# Antibody Fv variants against the short-chain dehydrogenase TIC 32

The target is the chloroplastic short-chain dehydrogenase TIC 32 from Phaseoleae.

Target sequence, possibly a single domain (residues cited without a prefix): MWVWPFSRKGGSGFSSSSTAEEVTHGIDGTYLTAIVTGASSGIGAETARVLALRGVHVIMGVIDMIGANNVKEAILKQIPTAKVDIMELDLSSMESVRNFAAKFNSSGLPLNILM

Starting Fv (heavy chain H: and light chain L:, each numbered sequentially): VH: EVQLVQSGAEVKKPGASVKVSCKASGYTFTDHHMHWVRQAPGQGLEWIGYIYPGNGGTTYRRKFQGRVTMTADTSTSTVYMELSSLRSEDTAVYYCARIGGYNHYFAYWGQGTLVTVSS VL: DVQVTQSPSSLSASVGDRVTITCRSSQSLPSWITDKDVSWYLHKPGKAPQLLIYEASNRASGVPDRFSGSGSGTDFTLTISSLQPEDFATYYCQQFLNKTHTFGQGTKVEIK

Predicted starting complex, target first:
Amino acid sequence: MWVWPFSRKGGSGFSSSSTAEEVTHGIDGTYLTAIVTGASSGIGAETARVLALRGVHVIMGVIDMIGANNVKEAILKQIPTAKVDIMELDLSSMESVRNFAAKFNSSGLPLNILM
Amino acid sequence: EVQLVQSGAEVKKPGASVKVSCKASGYTFTDHHMHWVRQAPGQGLEWIGYIYPGNGGTTYRRKFQGRVTMTADTSTSTVYMELSSLRSEDTAVYYCARIGGYNHYFAYWGQGTLVTVSS
Amino acid sequence: DVQVTQSPSSLSASVGDRVTITCRSSQSLPSWITDKDVSWYLHKPGKAPQLLIYEASNRASGVPDRFSGSGSGTDFTLTISSLQPEDFATYYCQQFLNKTHTFGQGTKVEIK
């Protein structure tokens, strides 16, 4: 399981998207699948974008389906070959977590990265 | 320009091994997976597996597990595929190939290496 | 293992003909996965295969408009709208599914 390995330093003039992109440069994620929770905004959305840029198949686990679709569309506009899919996930609901896990497991996709 | 240049044709006897090379240029060698695909006479294309030169990690199609070994030499930007315990049905043209971008399609191909296995 | 079957195995056609080749796989991804890891290749004897279509329907760079791809689920199609002399070749579909690249058995397109 791969997790985001770096903390952002403030005050450098870089955004967290710049730092994440720099750190992951040269990584080929073509055979990797990631679940990114909270991916409809903020750091979750940027994490999804950077993983997709490196060829990772990103599954966005979100409550805000509209927000996630907006993020997906923005990623695809920048990276037309990106592999991004969306599944509803409410981490406060055990039923939602079980349904998500069942649906993901039935897909046959690997799980290499969980964020 | 991405270029993949393979070693020359080989003739082998059953039970021997063969090692085919693929020299890459025009991109950062350690950033991309390298694949091998073969075609036996009168047959279609068959995927064998891949190596990631960045860490040496390999994945082989189950059929070839135990007979194929892929290695990479980052100092020469060259990938090798070794196939052991050769049989007549291993007679084929062997191609190295690279994915286009980060999707699962083969955009770049070597010129092919004919391996002939005959007694 | 995923099985990928092309139809027909061969065909004879004339310059200007519309040619349709189908590719059927024994498995498909769930409908919530939107990407289609299906590609099409042209292969001539003594040459390396050449990518024509990726992601089921996208033409690779430099590929003429007469080539188009479509499909979903288990069924995919390559269409050549008006066959040209350079199009007589063997065509392969390829699918990535269950961590495996699988090619169809090929379709030979011959001059009538």

All structures and binding effects described here are computed predictions rather than measurements.

## 1. P to A at position L:30

Changing P to A at position L:30, in CDR-L1, is predicted to impair binding relative to the starting design, which remains the reference. The proline rests against S107 on a target helix. The mutant cannot be placed reliably, so its contacts are unknown. Proline restricts the backbone, and alanine may leave this loop less firmly shaped for the target.

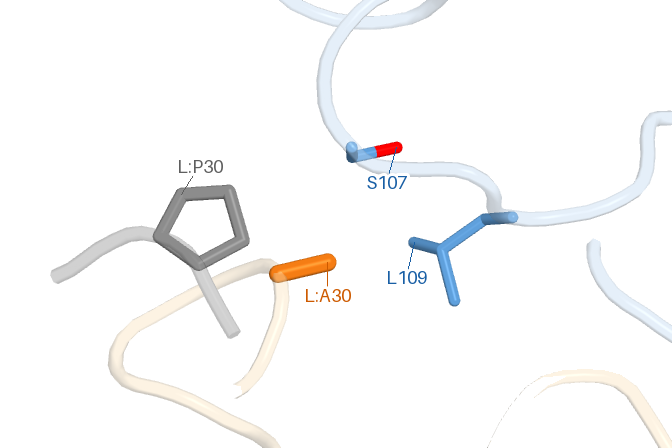
P to A at position L:30, overlaid on the reference pose near target S107 and L109, with the old side chain gray, the new one orange and target residues blue. Throughout, dashed lines are the polar contacts of just the one model drawn; the text goes by what most predictions agree on, which may be fewer bonds.

## 2. H to R at position H:104

The mutant with H to R at position H:104, in CDR-H3, comes out ahead in the prediction and becomes the reference. Histidine hydrogen-bonds to the backbone of target T30 and lies against Y31 and K83. Arginine keeps that bond, adds another to the G55 backbone, and trades packing with Y31 for packing with T30. Its longer reach and extra hydrogen-bond donors plausibly outweigh the cost of placing a positive charge near K83. The pose also shifts, bringing H:I99 against T30 and L:E55 against T81, so the benefit may not be purely local.

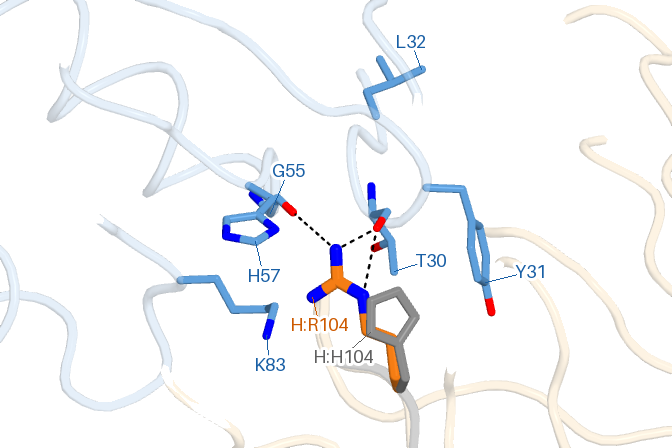
H to R at position H:104, with target residues including T30, Y31, G55 and K83.

## 3. H to Y at position H:32

For H to Y at position H:32, in CDR-H1, the predicted effect is strongly negative. The histidine only grazes target D28, and the mutant yields no dependable model of the complex, so the contacts do not explain a loss this large. The bigger ring might disturb the loop that presents neighbouring H:H33 to the target.

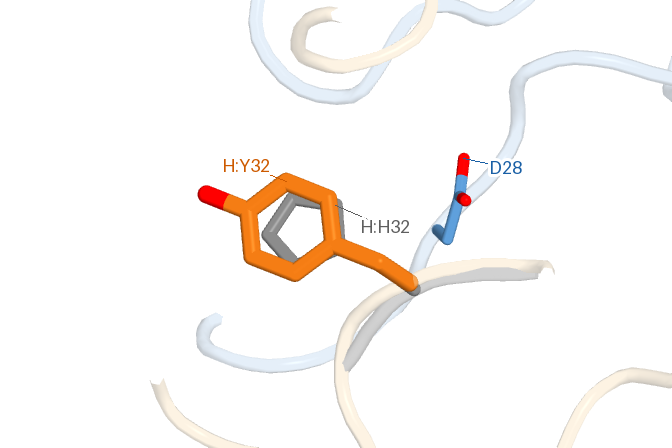
H to Y at position H:32, superimposed on the reference pose beside target D28.

## 4. W to L at position L:32

Mutating W to L at position L:32, in CDR-L1, is predicted to diminish binding sharply. Tryptophan spans a broad target patch, from strand residues I59, D85 and M87 to K103, F104 and S107 in the helical region alongside. Where the leucine would sit is uncertain. Although hydrophobic, it is probably too small to cover the surface reached by the flat indole ring.

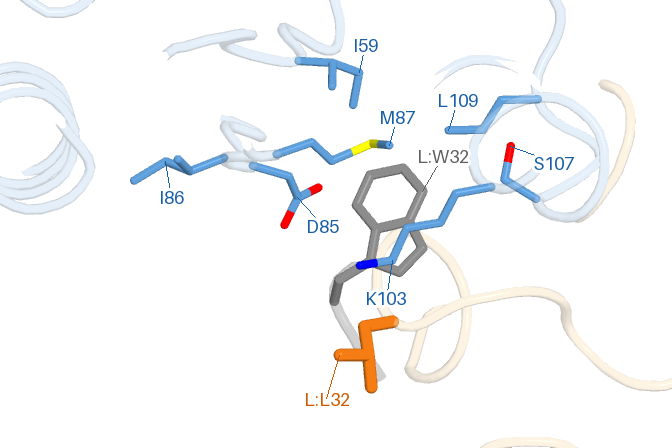
W to L at position L:32, with target residues including I59, D85, M87, K103 and S107.

## 5. W to R at position L:32

With W to R at position L:32, the Fv is predicted to bind far more weakly than the reference. No trustworthy pose shows what replaces the tryptophan contacts. Arginine is long, but it is also flexible and would bring a charge toward nonpolar I59 and M87. Together with the leucine result, this suggests that the patch favors a broad aromatic face, and L:W32 is retained.

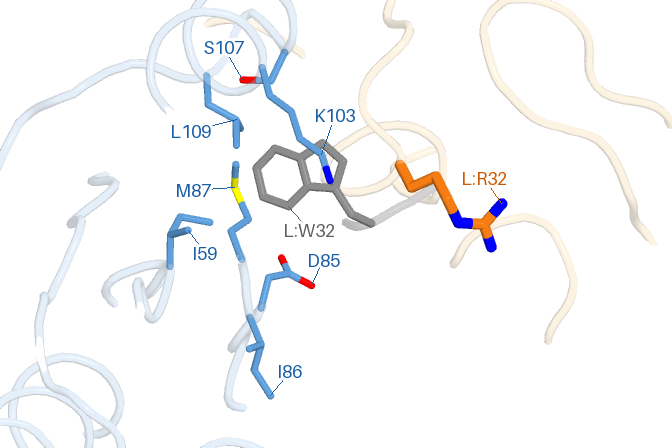
W to R at position L:32, shown with target I59, D85, M87, K103 and S107.

## 6. H to D at position H:33

The H to D mutation at position H:33, in CDR-H1, comes out far behind in the prediction. Histidine hydrogen-bonds to target D28 through both its backbone and its side chain, and nestles against D28 and Y31. The mutant's binding geometry is unresolved. Aspartate removes the ring and would set a negative charge beside that of D28, probably turning an attraction into a repulsion.

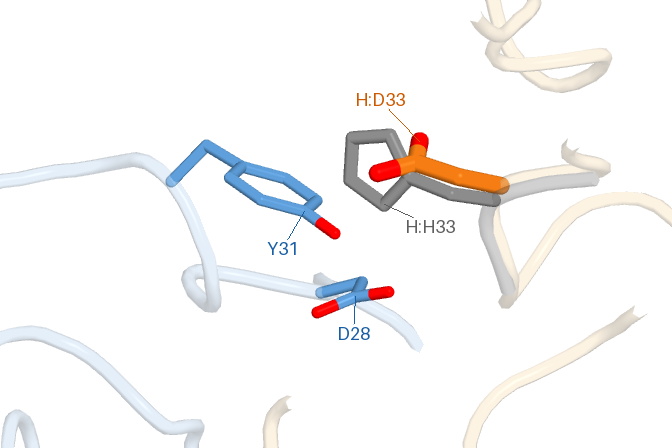
H to D at position H:33, laid over the reference pose with target D28 and Y31.

## 7. F to I at position L:96

Changing F to I at position L:96, in CDR-L3, is predicted to impair binding. Phenylalanine is one of several binder rings surrounding target Y31, whereas isoleucine makes no persistent contact with the target. L:K99 now touches Y31, but the backbone of H:H33 loses its hydrogen bond to D28, and H:Y52 loses its bond to the D28 backbone. Removing this ring thus appears to loosen the heavy chain's hold on the same target loop.

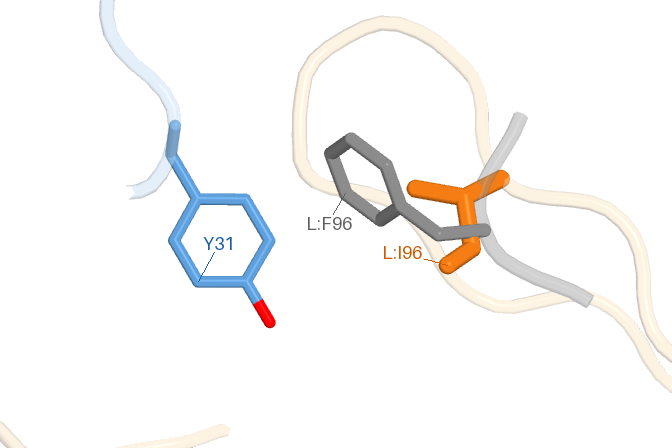
F to I at position L:96, beside target Y31.

## 8. I to L at position H:99

Changing I to L at position H:99, in CDR-H3, is predicted to boost binding, and this mutant, which also carries H:R104, becomes the reference. Isoleucine contacts target T30, while leucine meets Y31. The two are equal in size, so moving the branch farther from the backbone probably improves the fit against the tyrosine. Elsewhere, L:D35 comes into contact with K83 and L:E55 forms a salt bridge with it, while L:W32 loses touch with F104.

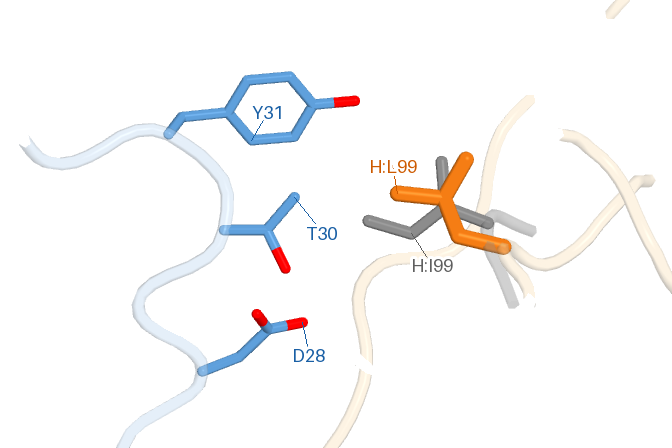
I to L at position H:99, with target D28, T30 and Y31.

## 9. Y to A at position H:102

The mutant with Y to A at position H:102, in CDR-H3, is predicted to bind much more weakly. Tyrosine lies across target D28, R54 and G55, hydrogen-bonding to R54 through its side chain and to T30 through its backbone. Alanine retains only the G55 contact. Hydrogen bonds also disappear between the H:H33 backbone and D28, between H:Y52 and the D28 backbone, and between H:R104 and the T30 backbone. The tyrosine therefore seems to brace the surrounding network as well as supplying contacts of its own.

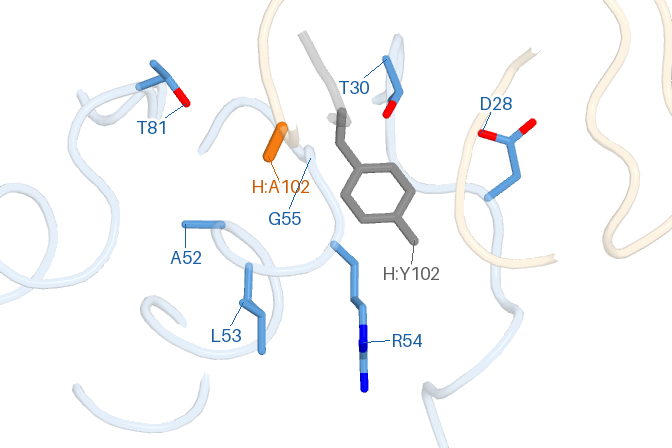
Y to A at position H:102, with target residues including D28, T30, R54 and G55.

## 10. R to K at position H:104

The predicted effect of R to K at position H:104 is positive, and lysine joins H:L99 in the new reference. Both side chains touch target T30, hydrogen-bond to its backbone and sit near the like charge of K83. Lysine, however, lies against Y31 where arginine lies against K83, and H:L99 gains a contact with T30. The slimmer side chain may fit this target loop better. Since arginine and lysine both outperform histidine in the prediction, a long, flexible donor appears to suit the site.

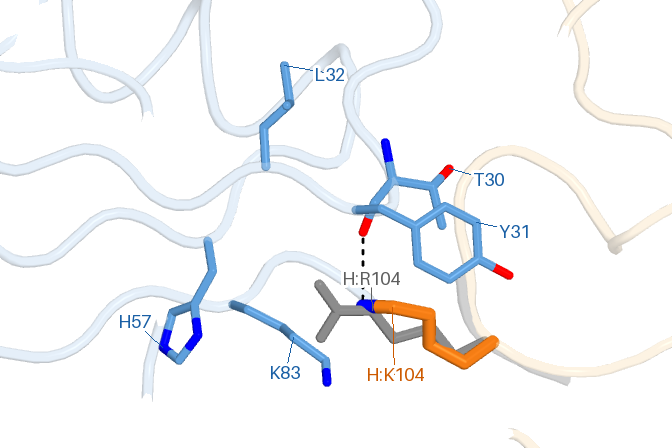
R to K at position H:104, with target residues including T30, Y31 and K83.

## 11. H to W at position L:101

Mutating H to W at position L:101, in CDR-L3, is predicted to impair binding severely. Histidine both touches target Y31 and hydrogen-bonds to it. No reliable arrangement emerges for the mutant, but the much larger indole may not fit among the residues already enclosing Y31.

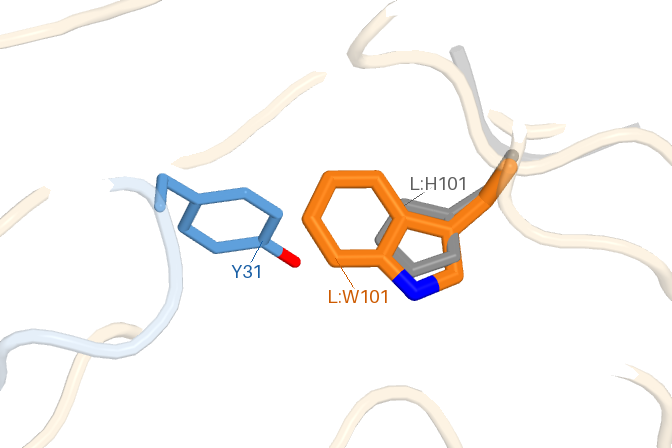
H to W at position L:101, overlaid on the reference pose next to target Y31.

## 12. H to Y at position L:101

The mutant with H to Y at position L:101 comes out far behind the reference in the prediction. Tyrosine could in principle reproduce both the ring contact and the hydrogen bond to Y31, but the modelled complex is too uncertain to show either. Its polar group lies farther from the backbone than those of histidine. Both replacements at this position are consistent with a tight space that favors a compact polar ring.

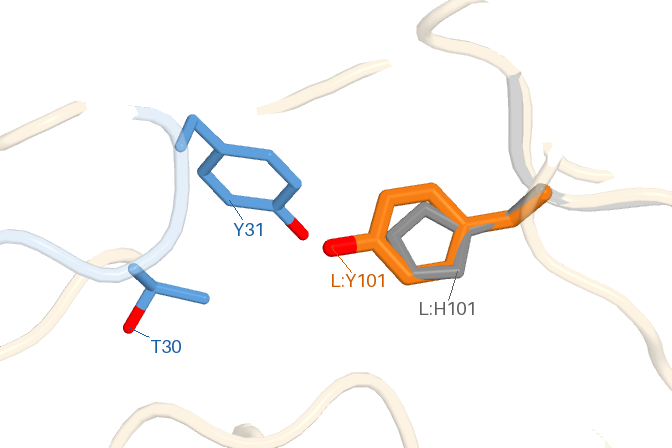
H to Y at position L:101, superimposed on the reference pose with target T30 and Y31.

## 13. Y to I at position H:52

The Y to I mutation at position H:52, in CDR-H2, is predicted to diminish binding. Tyrosine leans on target D28 and hydrogen-bonds to the backbone at G26 and D28. Isoleucine, shorter and without a hydroxyl, keeps no consistent target contact, and the H:Y102 backbone loses its bond to T30. A new salt bridge between H:D31 and R54 apparently does not compensate.

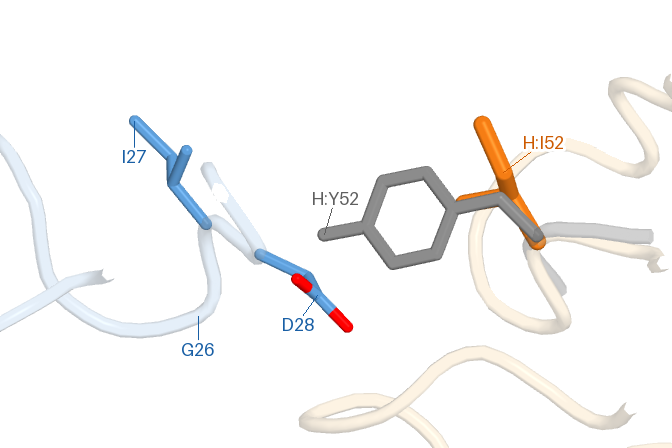
Y to I at position H:52, with target G26, I27 and D28.

## 14. N to H at position H:103

With N to H at position H:103, in CDR-H3, the Fv is predicted to bind more weakly, leaving the reference unchanged. Both residues touch target T81, but the hydrogen bond moves from the threonine's side chain to its backbone. H:L99 loses its contact with T30, H:Y102 its backbone bond to T30, and L:E55 its contact with T81. Accommodating the ring may pull these neighbours out of position.

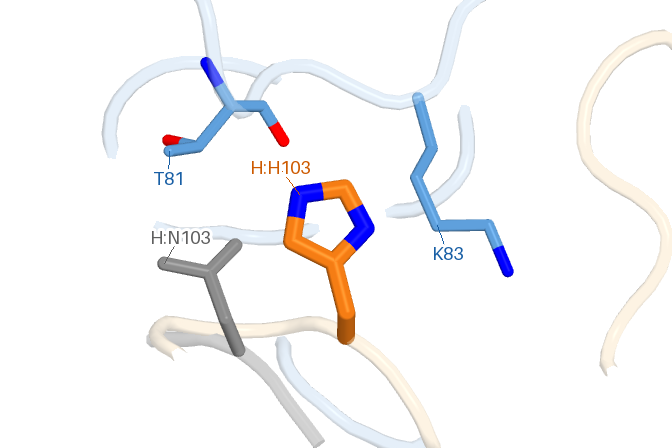
N to H at position H:103, with target T81 and K83.

## Final design and interface preferences

The best design is mutant 10, which differs from the start by I to L at position H:99 and H to K at position H:104. It is predicted to bind far more tightly than the starting Fv, with moderate confidence in the modelled interface.

Final sequence: VH: EVQLVQSGAEVKKPGASVKVSCKASGYTFTDHHMHWVRQAPGQGLEWIGYIYPGNGGTTYRRKFQGRVTMTADTSTSTVYMELSSLRSEDTAVYYCARLGGYNKYFAYWGQGTLVTVSS VL: DVQVTQSPSSLSASVGDRVTITCRSSQSLPSWITDKDVSWYLHKPGKAPQLLIYEASNRASGVPDRFSGSGSGTDFTLTISSLQPEDFATYYCQQFLNKTHTFGQGTKVEIK

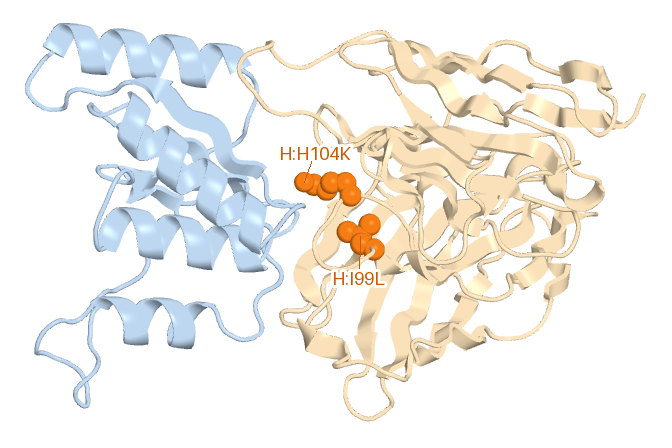
The final complex, with the target pale blue, the binder pale orange and the side chains that differ from the start as orange spheres.

The predictions favor a binder that closely grips the target loop from G26 to Y31. Target Y31 is surrounded by the rings of H:H33, H:H35, H:Y50, L:F96 and L:H101, with H:H35 and L:H101 also supplying hydrogen bonds. Of the residues tried, leucine at H:99 and lysine at H:104 best complete the fit against T30 and Y31. Around D28, the preference is for rings that can also hydrogen-bond: H:H33, H:Y52 and H:Y102, the last extending to R54 and G55.

Beyond that loop, the predictions favor tryptophan at L:32 over the I59 and M87 patch, proline at L:30, and a compact amide at H:103 beside T81. Hydrogen bonds from L:T34 to D85 and a salt bridge from L:D37 to K83 add to the modelled interface, although neither position is varied here.

The changes they disfavor are replacing the aromatic residues at L:32, L:96, H:52 or H:102 with nonaromatic ones, placing an acid at H:33 opposite D28, and introducing bulkier rings at H:32, L:101 or H:103.